Side-chain changes at a nanobody interface with a bacterial orphan protein

The target is an orphan protein from Gammaproteobacteria, or possibly one domain of it: MASDPDKLLKQHPGLTHSELQKVTSHVQREKDEWFLNTVMIEGHSVPFKFKRKKAYKSLTDARVNLTYYPEVETVAGFKVEIMHVVRIKKS

The starting binder is a 122-residue nanobody: EVQVVESGGGLVQPGGSLRLSCAASGFSFSDDNVFVGWYRQAPGNQHERVAIIASEDSKIYPDSVKGRFTISRDNAKNTGYLQMNSLKSEDTAVYYCATIHILSGGRFEAYWGQGTQVTVSS

Structure prediction before any mutation:
Amino acid sequence: MASDPDKLLKQHPGLTHSELQKVTSHVQREKDEWFLNTVMIEGHSVPFKFKRKKAYKSLTDARVNLTYYPEVETVAGFKVEIMHVVRIKKS
Amino acid sequence: EVQVVESGGGLVQPGGSLRLSCAASGFSFSDDNVFVGWYRQAPGNQHERVAIIASEDSKIYPDSVKGRFTISRDNAKNTGYLQMNSLKSEDTAVYYCATIHILSGGRFEAYWGQGTQVTVSS
Repeated sequence: MASDPDKLLKQHPGLTHSELQKVTSHVQREKDEWFLNTVMIEGHSVPFKFKRKKAYKSLTDARVNLTYYPEVETVAGFKVEIMHVVRIKKS
Repeated sequence: EVQVVESGGGLVQPGGSLRLSCAASGFSFSDDNVFVGWYRQAPGNQHERVAIIASEDSKIYPDSVKGRFTISRDNAKNTGYLQMNSLKSEDTAVYYCATIHILSGGRFEAYWGQGTQVTVSS
């Protein structure tokens, strides 16, 4: 049994999972001990961001499965919508 | 059946620390198919996500707890953990563990524990 009604009402983890999404660009830069990644996904107008301890090979033109949630960042006084990526891997 | 049970809550003074555990059964943890998340809910509020782990290299926290809380997991023990340091009164809440299972076709299944109370009070 997946869950009872109370668990369903607590319920949505606030995440989106998408499969077979095409990466149209991938920018990676190093800061401190982290690699900061920004990918653009075909069909989405906002950047997808994640950081990892190891460098990623470019994902440009790859199909990926990813799990993410939206967030608003403030950059130089402007509110900018982004997607925070929890997990991303080639399909 | 999947079960999730939290433990480790309690009463602590501001500035103190607690370590929460999230024991899961009915499936095996894997970095490929299961996330562990910690959520909290104070009376009268909606729940707030406080940590998610997909792997040791993929941990995400909101600004409210970043630098103070650390999520981890031990896949061999089917257990997730939340180390909470420098606790503040605003961290008082019931803390829930969720195991979040990625299914094909863009779907999730999430299994929630019953919660463990954390109270930060002088």

Residues are numbered sequentially along each chain, not by an antibody scheme. All structures and binding changes here are computed, and none is measured.

The site spans target loop residues Q11, P13 and L15 and strand residues including H17, E19, T67, Y69, V86 and R87. The binder's CDR1 sets F35 against target L15, T67, V86 and R87, while CDR2 meets L15, Y69 and V86. CDR3 follows the target from P13 to E19, and framework residues Y39 and R49 hydrogen-bond to the backbone of target P13. Each mutant is made from the current lead, initially this starting binder.

1. F35W with S58D yields a binder predicted to grip the target far less firmly than the current lead. Originally, binder F35 lies against target L15, T67, V86 and R87, and binder S58 hydrogen-bonds to the backbone of target V86. The mutant cannot be placed reliably. A larger ring may crowd the site, or aspartate may be a poor backbone partner, but the pair does not separate these effects.

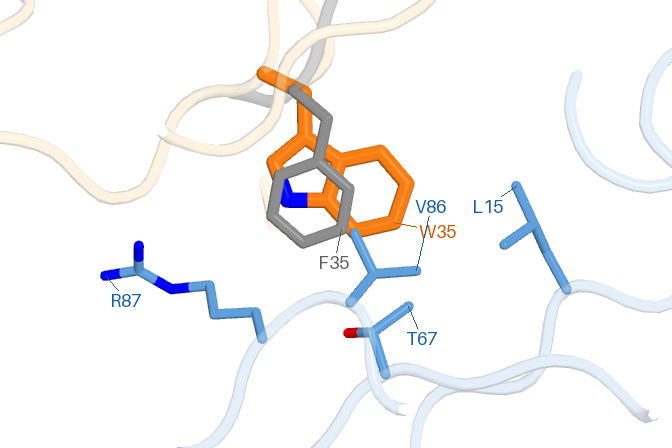
F35W is shown with the old side chain in gray, the new one in orange, and target L15, T67, V86 and R87 in blue. In every panel, a dashed line is a polar contact in that particular model; only those that persist from model to model count as bonds in the text.

2. Introducing A110T is expected to leave binding about the same. In CDR3, the alanine grazes target Q11, whereas the threonine rests on target P13. The new contact brings no clear advantage, so the mutation is not kept.

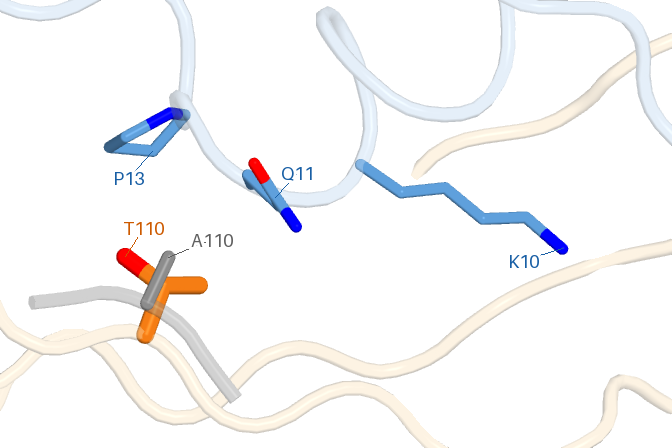
A110T is shown with target K10, Q11 and P13.

3. Computationally, the binder carrying Y111I binds comparably to the current lead. Neither side chain at this CDR3 position keeps a steady contact with the target, which probably explains the tolerance. Y111 stays.

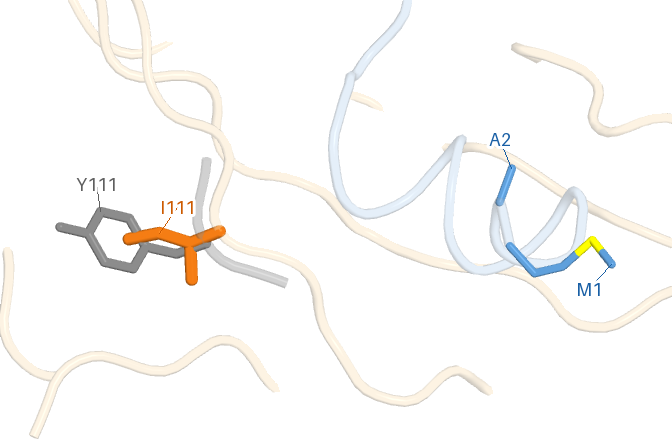
Y111I appears with target M1 and A2.

4. Once S104G is in the sequence, predicted affinity is essentially unchanged. Both residues only brush target E19, suggesting that this CDR3 hydroxyl contributes little. The current lead stands.

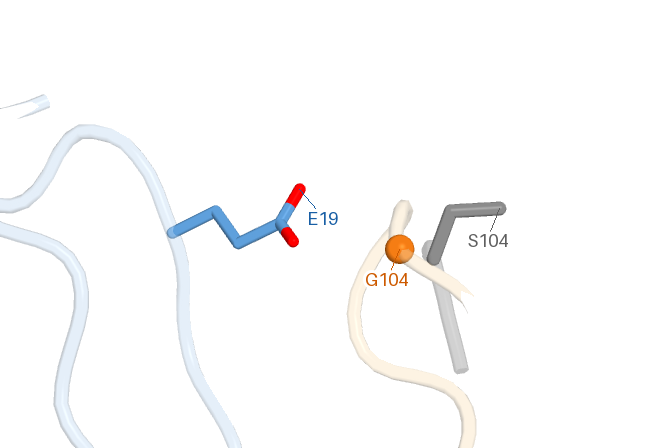
S104G is drawn with target E19.

5. With F35Q in place, the modelled binder engages the target far worse than the current lead does. Flexible, polar glutamine replaces the ring lying on target L15, T67, V86 and R87, and no dependable binding geometry emerges. This patch appears to need a flat, nonpolar partner, and F35 is retained.

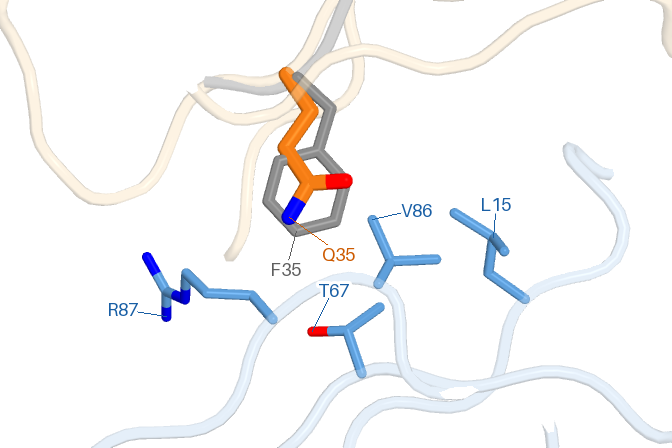
F35Q is laid onto the earlier design's pose, with target L15, T67, V86 and R87.

6. I100T yields a binder with a far weaker predicted grip. In CDR3, I100 covers target P13 and L15, both nonpolar, while the mutant's placement is uncertain. Threonine keeps the branching but is shorter and carries a hydroxyl, so it probably covers this surface poorly. I100 stays.

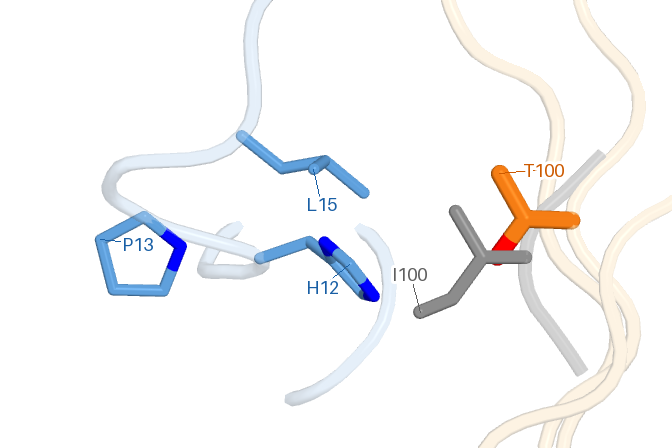
I100T is shown with target H12, P13 and L15.

7. Introducing D57Y and G106D is predicted to lower binding sharply, and neither is kept. Binder D57 in CDR2 skims target K51, R52 and K53, and binder G106 in CDR3 skims target H17 and E19. The mutations remove a negative charge near a basic patch and add one near a glutamate. Either could hurt, though there is no trustworthy mutant complex to check.

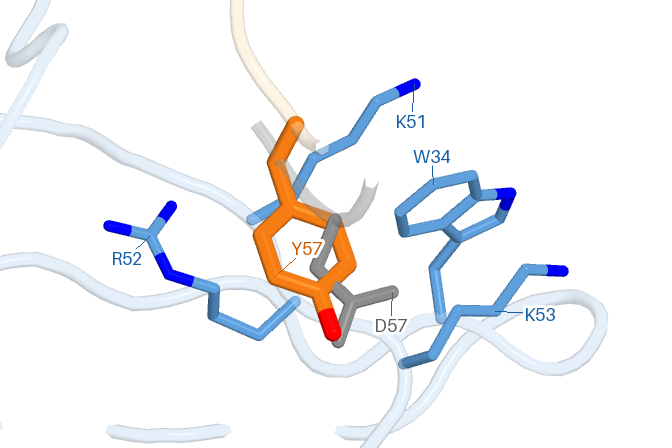
D57Y appears with target W34, K51, R52 and K53.

8. Computationally, the binder carrying D57S and G105S binds very unfavorably compared with the current lead, which stands. Binder G105 in CDR3 uses its backbone to hydrogen-bond to target E19; the mutant's contacts cannot be assigned. Two poor mutants now lack D57, hinting that its charge matters near target K51, R52 and K53, but neither isolates it.

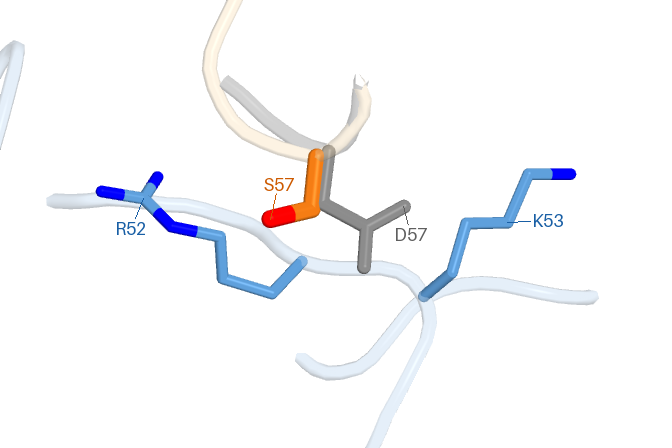
D57S is laid onto the earlier design's pose, with target R52 and K53.

9. Once I102Y and A110H are in the sequence, expected affinity is lower, so both are dropped. In CDR3, I102 leans on target H17 and A110 lies at the edge of target Q11. Two bulkier rings may be hard to accommodate, but the mutant has no well-defined placement and the cause remains open.

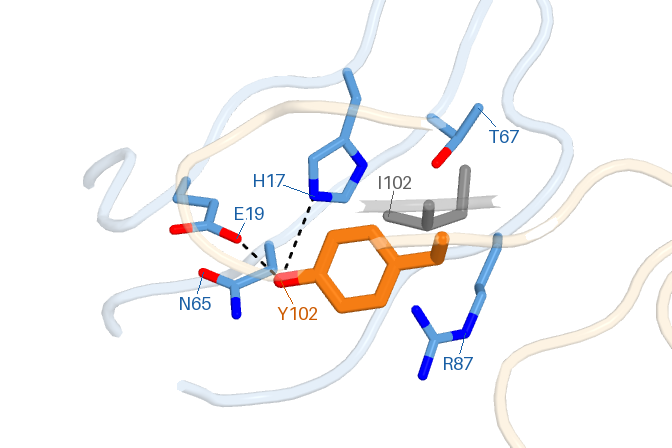
I102Y is drawn with target H17, E19, N65, T67 and R87.

10. With G105S and G106S in place, the target is predicted to be engaged about as well as by the current lead. Binder S105 rests against target E19 and hydrogen-bonds to its backbone, replacing the glycine's bond to that residue. Binder S106 turns a glancing contact into a backbone-to-backbone hydrogen bond with target H17. Polar groups must shed water to pair up, which may offset the gain. Neither mutation is kept.

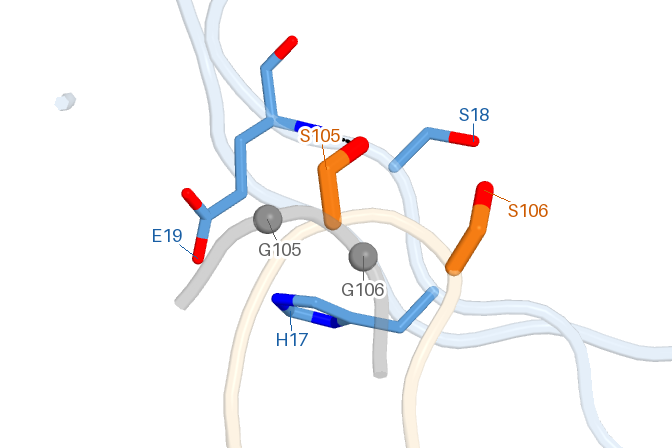
G105S and G106S are shown with target H17, S18 and E19.

11. I60H yields a binder predicted to grip the target more firmly, and it becomes the current lead. In CDR2, histidine preserves isoleucine's packing against target Y69 and V86 and adds a hydrogen bond to the backbone of target V85. A ring that both packs and bonds plausibly suits this strand. Elsewhere, binder N33 gains a hydrogen bond to target R87 and binder A54 meets target V86, although binder D63 comes close to the like-charged target E71.

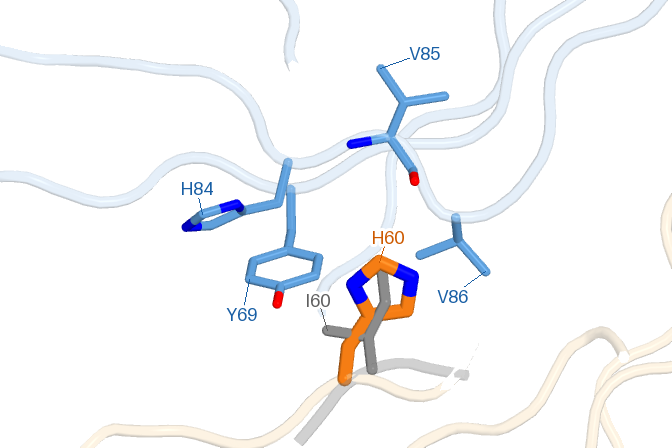
I60H appears with target Y69, H84, V85 and V86.

12. Introducing A54G and G105V is expected to lower binding greatly, and both are discarded. Without its methyl group, binder position 54 in CDR2 nearly loses target V86. Binder V105 presses on target E19 but lacks the glycine's backbone hydrogen bond. The nanobody also shifts, losing contacts with target G14 and K53. New interactions, including a salt bridge from binder E56 to target R52, apparently do not compensate. Either mutation could be responsible.

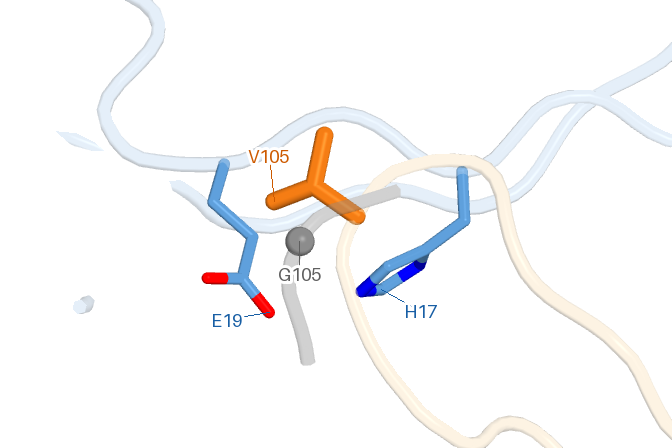
G105V is drawn with target H17 and E19.

13. Computationally, the binder carrying F35Y binds far less favorably than the current lead. Tyrosine adds only a hydroxyl to the ring facing target L15, T67, V86 and R87, yet no convincing complex results. Together with the glutamine and tryptophan mutants, this suggests a snug site that tolerates neither polarity nor extra bulk. F35 stays.

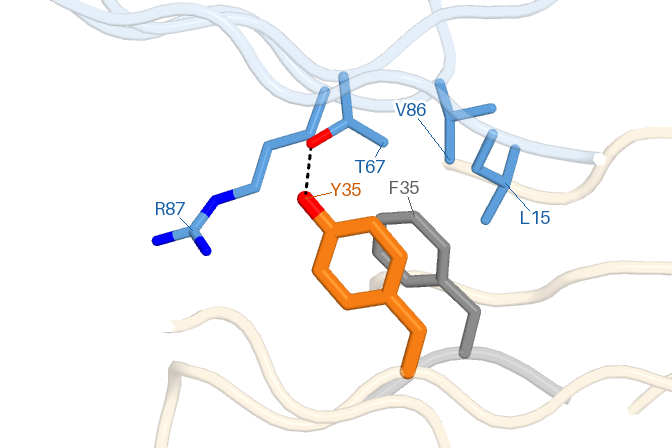
F35Y is shown with target L15, T67, V86 and R87.

14. Once F108L is in the sequence, predicted affinity is higher, and the mutation joins I60H in the current lead. In CDR3, phenylalanine touches target P13, L15, T16, H17 and T67, whereas leucine keeps only L15 and H17. Hydrogen bonds from binder N33, H60 and G105 to target R87, V85 and E19, respectively, also disappear. The smaller side chain may fit with less strain, but the contacts do not explain the gain.

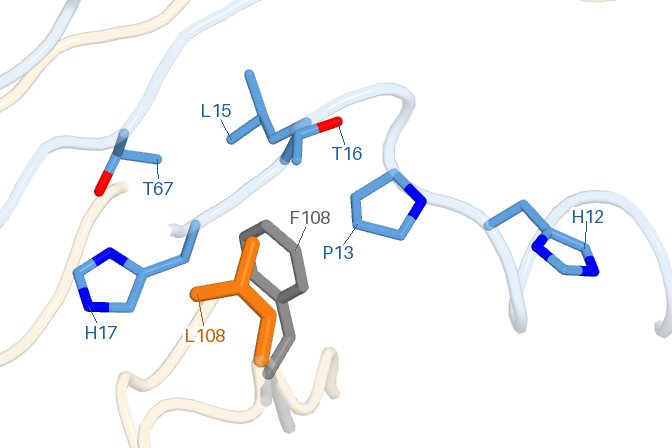
F108L appears with target P13, L15, T16, H17 and T67.

15. With A54W and H60I in place, modelled engagement is far worse, and the current lead stands. Binder A54 and H60 both touch target V86, and H60 also meets target Y69. The mutant cannot be positioned with confidence. Restoring isoleucine undoes a favorable change, and tryptophan may be too large beside target V86, but their shares of the loss are unknown.

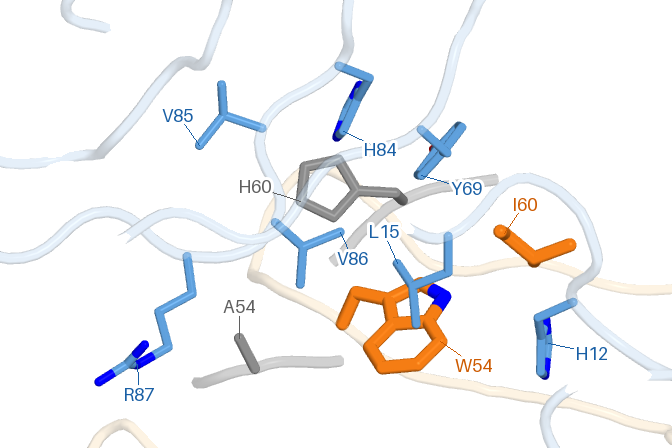
A54W and H60I are drawn with target residues including Y69, H84, V85, V86 and R87.

16. A54V with G106S yields a binder predicted to grip more firmly than the current lead, and both are carried forward. Valine extends alanine's packing on target V86 to R87. Serine hydrogen-bonds with target E19, which the glycine only brushed. Binder N33 and G105 regain their hydrogen bonds, and binder L108 reaches target P13. In exchange, binder R49 loses its bonds to the backbone of target P13 and G14, and binder I52 leaves target L15. Fuller packing, added hydrogen bonding or both may account for the gain.

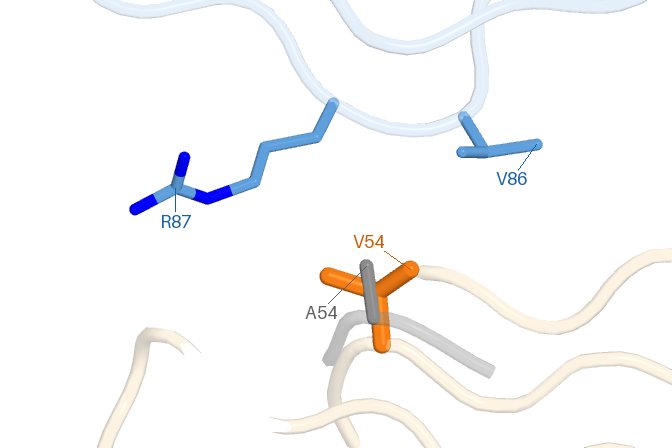
A54V is shown with target V86 and R87.

The best design of the series carries A54V, I60H, G106S and F108L. Its interface is modelled with confidence, and it is predicted to bind far better than the starting nanobody.

Its sequence is: EVQVVESGGGLVQPGGSLRLSCAASGFSFSDDNVFVGWYRQAPGNQHERVAIIVSEDSKHYPDSVKGRFTISRDNAKNTGYLQMNSLKSEDTAVYYCATIHILSGSRLEAYWGQGTQVTVSS

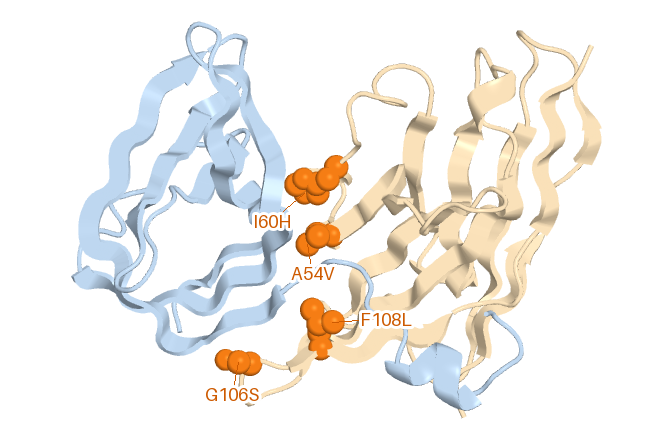
The whole final complex is shown with the target in pale blue, the binder in pale orange, and side chains that differ from the start as orange spheres.

Against this target, the predictions favor a closely fitted nonpolar core. They prefer phenylalanine at binder position 35, against target T67 and R87, and isoleucine at 100, over target P13 and L15. Leucine outranks phenylalanine at binder position 108, along the target stretch from P13 to H17. Binder I102 supports this core on target H17, as do framework Y39 and W112 around target P13, though the framework positions are untested.

Around the core, the predictions favor modest side chains that pack or hydrogen-bond. Histidine suits binder position 60, where in the final complex it bonds to target H84 and lies against H84 and V86. Valine at 54, on target V86 and R87, is favored in combination with serine at 106, which joins binder G105 in bonding to target E19. The single mutations at binder positions 104, 110 and 111 make little predicted difference.

The clearest things to avoid are polar replacements at binder positions 35 and 100. With less certainty, because the evidence comes from paired mutations, the predictions also disfavor losing binder D57, glycine or tryptophan at 54, aspartate at 58 or 106, valine at 105, and bulkier rings at 35, 102 or 110.